The target is human ferredoxin-fold anticodon-binding domain-containing protein 1 (FDXACB1).

Target sequence: LYPPCYVHDVSFWIDQKKGFDELEFHTVARAVSQDTIISIQFLSRFQHPKTQQVSLCYRLTYQTCDKALTQQQVASMQSQFRKEIQQHLYVIPR

Starting nanobody, numbered sequentially along the chain: QVQLQESGGGLVQPGGSLRLSCAASGFTFSSYVMVWVRQAPEKGLEWVSTINTGGSITFYADSVKGRFTVSRDNAKNTLYLQMNSLKPEDAAQYYCARRIYTYTYTGMIRTATWSYQYRGQGTQVTVSS

Co-folded model of the target and the binder:
């Protein structure tokens, strides 16, 4: 029997001039979720054919073994994560 | 060989301050995200703080936010944790660790998981009640 897990996707446009630092993305995710994100999956890259803007999509899985997570707690973590990546990684959430 | 040595713990009164240090050797310190974790009796390891490779981005557990400050000096291969306004619930063995990522692939999907790599004995922080 597994504890409940919560899955949320995040996608965003990257700042191609500044580049995208995936290691910092992982750092922000783990820090904001206080170690409750157990995996991050890169799902896709999309390049807009007209503007050449690039977006990336990742899937975050939240789960813990030693405390109960609620959907509301995870939604709050996901919301904060979206703010932090915008601020620190110069991405524009979709 | 990777070495991490924590120091700076001790006994303080509630409201007091301590500064922990973590001396690193055997690896390129500036290339690793570093963390502080702690372990109190009868509890598992609790994440305390994270600092990115350059030191410009820091994160804290809610329980220490506003009271603790993580920093690093990449020229001296040293990680620090300044702990102010200490509370009895901060009493714990404190460890530093470097963050290690593992990548696996299922088809075209890349999945990252991570772990902390500890090499020191930690440093004890005790707060009198």
């Amino acid at each position: 029997l597994y504890p409940p897990c919560y899955v949320h996707d995040v996608s965003f446009w990257i700042d191609q001039k500044k580049g995208f630092d995936e290691l910092e993305f992982h750092t922000v995710a783990r820090a904001v979720s206080q170690d409750t994100i157990i995996s991050i999956q890169f799902l896709s890259r999309f390049q807009h054919p007209k503007t050449q803007q690039v977006s990336l999509c990742y899937r975050l899985t939240y789960q813990t073994c030693d405390k109960a997570l609620t959907q509301q707690q995870v939604a709050s973590m996901q919301s904060q994560f979206r703010k932090e990546i915008q601020q620190h990684l110069y991405v524009i959430p979709r | 060989q990777v070495q991490l040595q924590e120091s700076g713990g001790g006994l303080v009164q509630p409201g007091g301050s301590l500064r922990l240090s973590c001396a690193a050797s055997g690896f390129t310190f500036s290339s690793y995200v570093m963390v502080w974790v702690r372990q109190a009796p009868e509890k598992g390891l609790e994440w305390v703080s994270t600092i990115n490779t350059g030191g410009s981005i820091t994160f804290y557990a809610d329980s220490v936010k506003g009271r603790f400050t993580v920093s690093r000096d990449n020229a001296k291969n040293t990680l620090y944790l300044q702990m102010n306004s200490l509370k009895p619930e901060d009493a714990a063995q404190y460890y530093c660790a470097r963050r290690i990522y593992t990548y696996t692939y299922t088809g075209m999907i890349r999945t990252a998981t991570w772990s902390y790599q500890y090499r020191g004995q930690g440093t004890q922080v005790t707060v009198s009640s």

The structures and every effect on binding described here come from computation, not experiment.

## Mutant 1

Q: The starting nanobody has no reliable docked position, so its contacts are unknown. Is a variant with Val35Phe in CDR1 and Tyr116Asp in CDR3 predicted to be the better binder?

A: No, predicted worse. It also lacks a reliable position, so no contacts explain the decline. The start remains the running best.

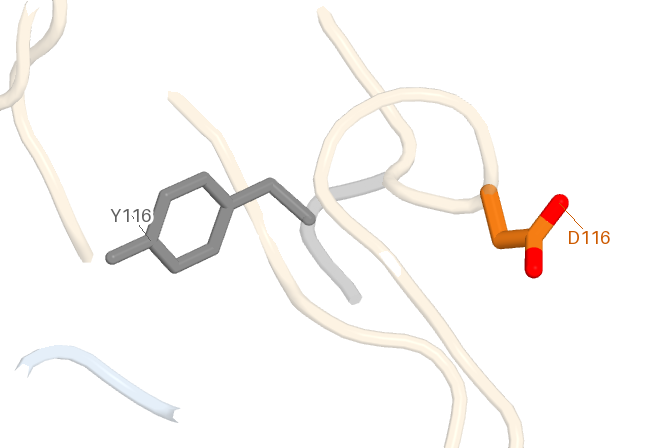
Tyr116Asp, with the old binder overlaid on the new pose, the old side chain gray and the new orange; target residues, blue in close-ups, are too distant to appear. Only one of the repeated predictions is pictured each time, with dashes for its possible hydrogen bonds; a bond that most other predictions lack is treated as absent in the text.

## Mutant 2

Q: Asn52Tyr in CDR2 and Thr111His in CDR3 replace small polar residues whose partners are likewise unknown. Is the pair positive, negative or null for predicted affinity?

A: Negative, most likely. The placement stays uncertain, and neither substitution can be singled out. Both are dropped.

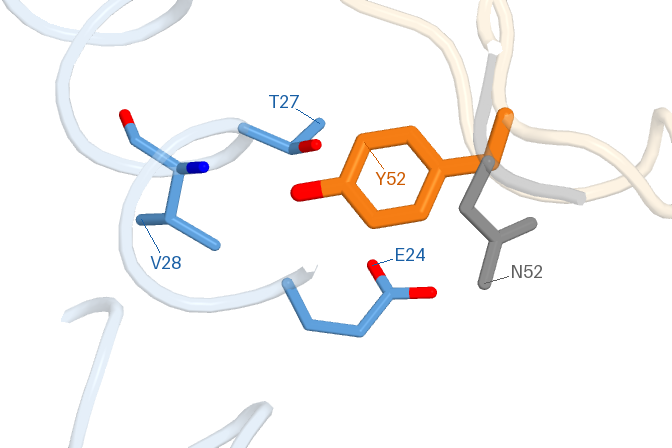
Asn52Tyr, with target residues Glu24, Thr27 and Val28.

## Mutant 3

Q: Val35Trp in CDR1 and Arg99Asp in CDR3 also change residues with no assignable contacts. How would you characterise their impact on the bound state?

A: The modelled bound state is greatly stabilised, and this becomes the running best. The nanobody now docks convincingly: its Trp35 rests against target Arg30 and Asp35, and its Asp99 forms a salt bridge with that same arginine. Plausibly the indole supplies packing surface while the charge reversal turns repulsion into attraction, though their shares cannot be separated.

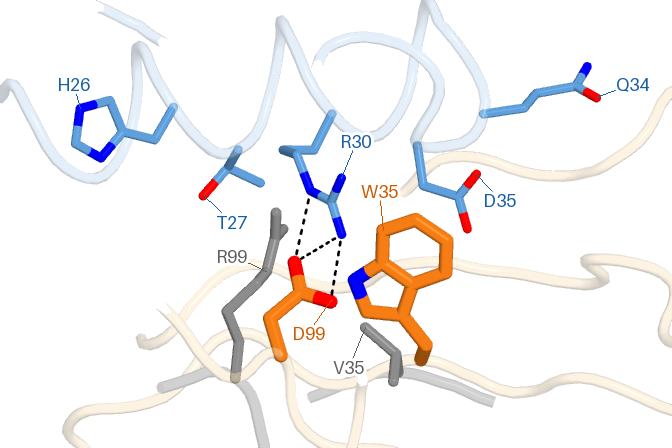
Arg99Asp and Val35Trp, with target His26, Thr27, Arg30, Gln34 and Asp35.

## Mutant 4

Q: Trp35Val removes the ring lying against target Arg30 and Asp35, and Tyr116Asn changes a residue with no consistent target contact. Is this variant predicted to bind better?

A: No, predicted far worse. The defined binding position is lost even with binder Asp99 present. The missing indole is a likely cause, but Tyr116Asn may contribute.

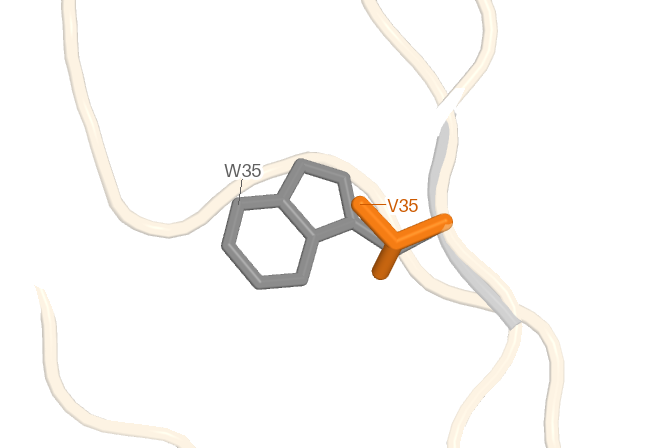
Trp35Val, with the old binder overlaid on the new pose and no target residue near enough to draw.

## Mutant 5

Q: CDR3's Trp114 lies against target His26, Arg30 and Ile40 and makes a backbone hydrogen bond to Ile38. How does Trp114Ser rate for predicted affinity?

A: Negative, most likely. Ser114 finds no lasting partner, and the nanobody shifts. Binder Ile57, Tyr101 and Tyr103 gain contacts with target Glu24, Arg30 and Leu23, respectively, but packing on target Asp35 and Gln41 and a salt bridge to Glu22 are lost. Serine is probably too small to span the target's helix and neighbouring strand.

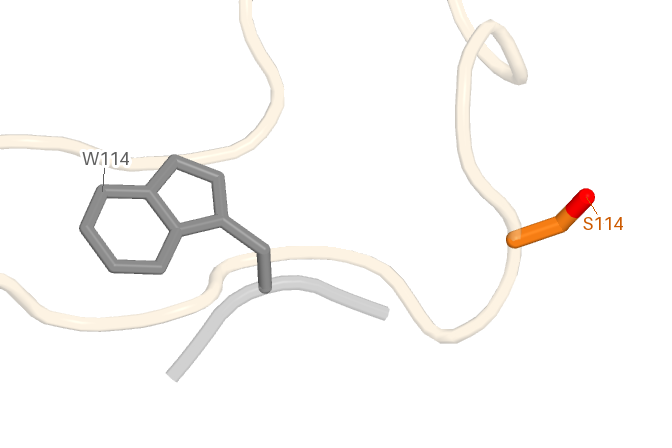
Trp114Ser, with the old binder overlaid on the new pose and no target residue within drawing range.

## Mutant 6

Q: Trp35Val again removes the ring beside target Arg30 and Asp35, now with Arg110Gln. CDR3's Arg110 forms a salt bridge with target Glu22 and meets Phe42 through packing and a backbone hydrogen bond. What happens to the bound state?

A: It is predicted to be strongly destabilised, with no dependable docking left. Both mutants that restore Val35 fare badly, which suggests that the tryptophan matters, although losing the arginine's charge could also hurt here.

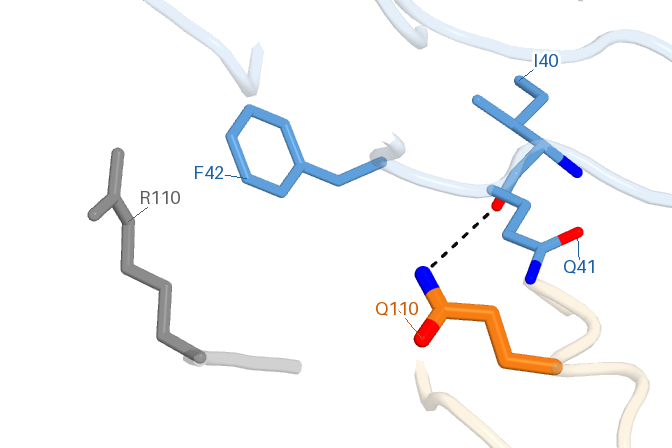
Arg110Gln, with the old binder overlaid on the new pose beside target Ile40, Gln41 and Phe42.

## Mutant 7

Q: Val33 in CDR1 sits against Thr27 of the target helix. Is the Val33Gly variant predicted to be the better binder?

A: Yes, predicted far better, and it becomes the running best. Gly33 only grazes target Thr27, while binder Thr53 gains a hydrogen bond to target Glu24. Removing the branched side chain may relieve crowding or let the loops settle against the helix.

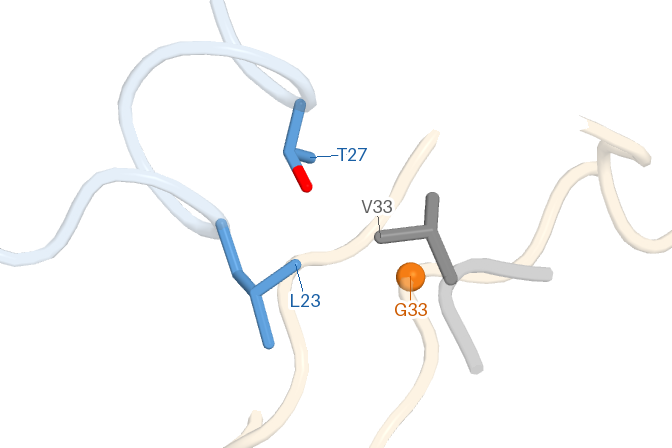
Val33Gly, with target Leu23 and Thr27.

## Mutant 8

Q: Thr53Met replaces the CDR2 residue that hydrogen-bonds to target Glu24. Is it positive, negative or null for computed affinity?

A: Null, most likely. Met53 leans on target Leu23 and Glu24, and binder Ile109 gains contact with target Leu43. The added packing may roughly repay the lost hydrogen bond. The running best keeps Thr53.

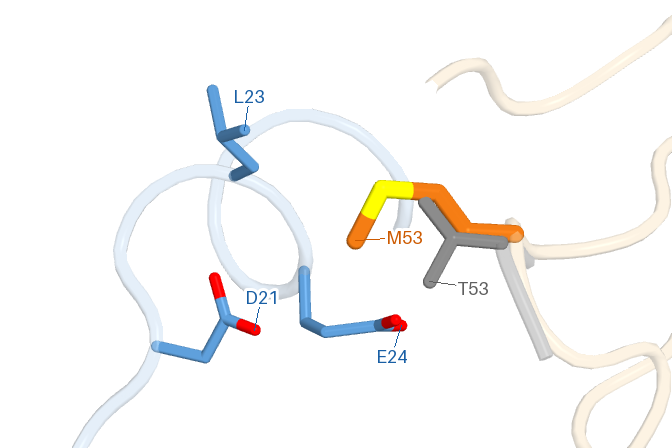
Thr53Met, with target Asp21, Leu23 and Glu24.

## Mutant 9

Q: Binder Trp114 now touches target His26, Arg30, Ile38, Ser39 and Ile40, keeping its backbone bond to Ile38. How does Trp114Thr affect the bound state?

A: The modelled complex is severely destabilised, and the nanobody can no longer be placed reliably. As with serine, a small polar side chain seems unable to replace the broad indole surface.

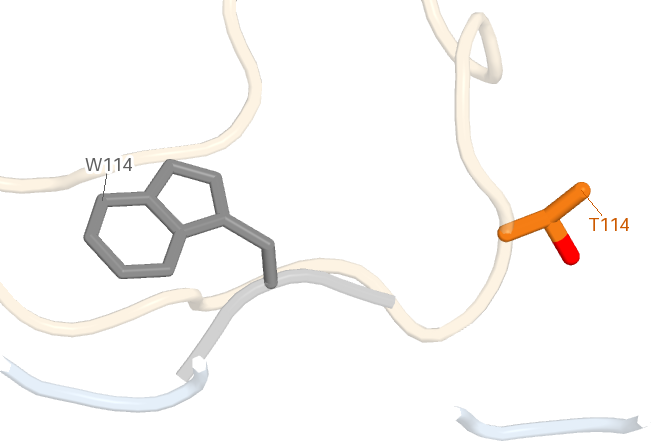
Trp114Thr, with the old binder overlaid on the new pose and no target residue close enough to show.

## Mutant 10

Q: Phe59 in CDR2 nestles against target Val28, Ala31, Val32 and Glu84. Is Phe59Gln predicted to give a better binder?

A: No, predicted far worse. No convincing binding position remains. This helical patch is mostly nonpolar, so it probably suits a phenyl ring better than an amide that needs hydrogen-bond partners.

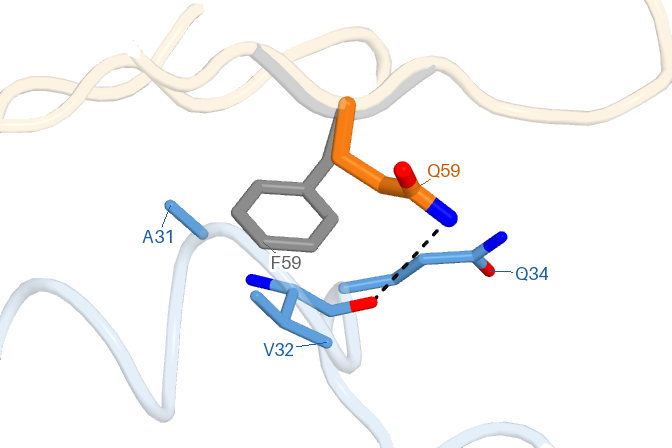
Phe59Gln, with the old binder overlaid on the new pose beside target Ala31, Val32 and Gln34.

## Mutant 11

Q: Binder Thr53 still hydrogen-bonds to target Glu24. How would you rate Thr53Lys for predicted affinity?

A: Positive, most likely, and the substitution joins the running best. Lys53 forms a salt bridge with target Asp21. Binder Trp35 gains packing on target Thr27, framework Trp47 meets target Asp35, and framework Tyr60 adds a backbone hydrogen bond to target Gln34. Since the similarly long methionine brings no clear gain, the positive charge probably makes the difference at this acidic patch.

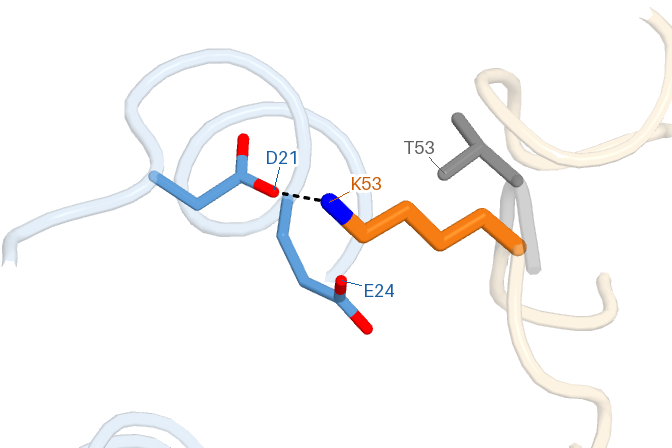
Thr53Lys, with target Asp21 and Glu24.

## Mutant 12

Q: Tyr103 in CDR3 rests on target His26. What is the impact of Tyr103Ser on the bound state?

A: The computed bound state is greatly destabilised. Ser103 merely brushes target Leu23, and the nanobody moves. Contacts form with target Leu23, Glu24 and Glu84, but binder Trp35 leaves target Thr27, and binder Trp47 leaves target Ala31 and Asp35. The tyrosine ring may help hold the whole nanobody in its orientation.

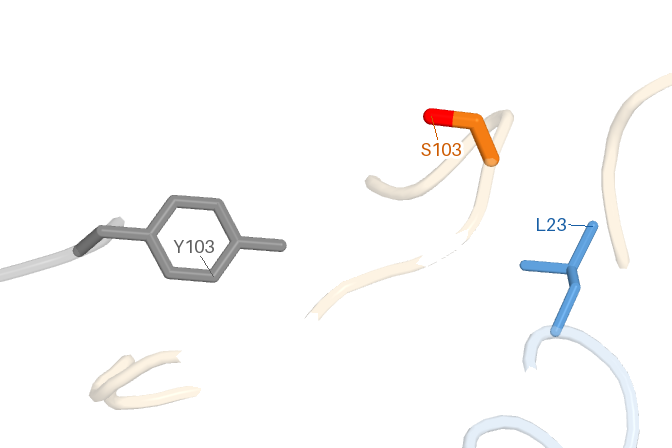
Tyr103Ser, with the old binder overlaid on the new pose beside target Leu23.

## Mutant 13

Q: CDR3's Thr113 only skims target Ile38 and Ser39. Is the Thr113Tyr variant expected to bind better?

A: No, predicted worse. Tyr113 does press against target Ser39, but binder Asn52 and Tyr101 lose their packing on target Glu24 and Arg30, respectively. Accommodating the larger ring at the strand may disturb the fit along the helix.

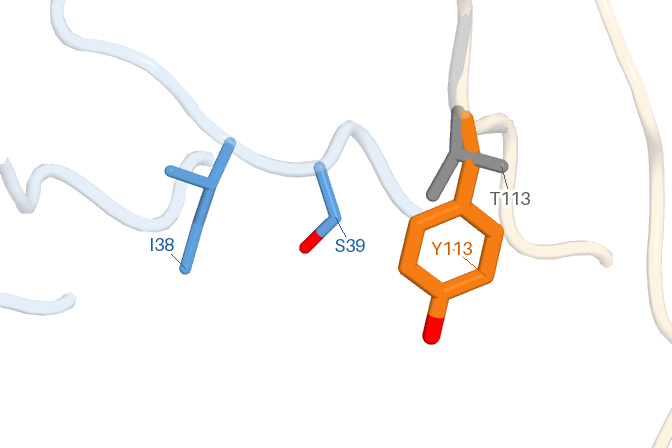
Thr113Tyr, with target Ile38 and Ser39.

## Mutant 14

Q: Binder Tyr101 contacts target Leu23, His26 and Arg30, hydrogen-bonding to the arginine, while binder Tyr103 also touches that histidine. Are Tyr101Thr and Tyr103Thr together positive, negative or null for predicted affinity?

A: Negative, most likely. Thr101 scarcely reaches target Leu23, and Thr103 has no steady partner. Binder Trp114 trades packing on target Ile38 for His26, and contacts appear with target Glu84 and Ser39. These apparently fail to make up for the lost aromatic cover on the helix, though the cost cannot be divided between the two substitutions.

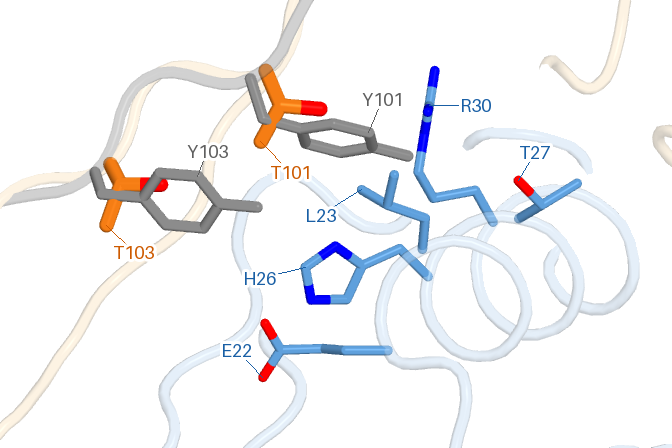
Tyr101Thr and Tyr103Thr, with target Glu22, Leu23, His26, Thr27 and Arg30.

## The overall best

Q: Which design ranks highest?

A: Mutant 11, which carries Val33Gly, Val35Trp, Thr53Lys and Arg99Asp and is predicted to bind far better than the start.

Its sequence: QVQLQESGGGLVQPGGSLRLSCAASGFTFSSYGMWWVRQAPEKGLEWVSTINKGGSITFYADSVKGRFTVSRDNAKNTLYLQMNSLKPEDAAQYYCARDIYTYTYTGMIRTATWSYQYRGQGTQVTVSS

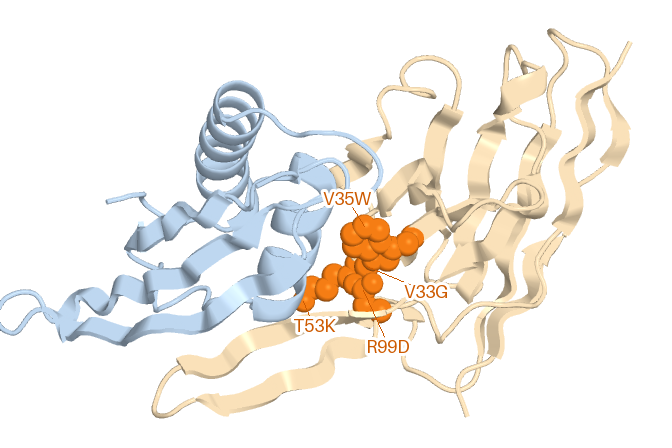
The whole final complex, with the target pale blue, the binder pale orange and side chains that differ from the start as orange spheres.

Q: What does this target want from a binder?

A: The predictions favor aromatic side chains along the target helix. Binder Trp35, Tyr101 and Trp114 surround target Arg30, with Trp114 also reaching the adjacent strand. Binder Tyr103 covers target His26, and binder Phe59 covers the nonpolar patch of target Val28, Ala31 and Val32.

They also favor complementary charges, with binder Asp99, Lys53 and Arg110 facing target Arg30, Asp21 and Glu22, respectively, although only the lysine is tested alone. In the final model, binder Tyr116 hydrogen-bonds to target Arg30 and Asp35, and the backbones of binder Arg110 and Ala112 pair with target Phe42 and Ile40.

More bulk does not always help, since the predictions prefer glycine to valine at binder position 33 and threonine to tyrosine at 113. Above all, they argue against replacing the interface aromatics with smaller or polar side chains, even where new contacts appear elsewhere.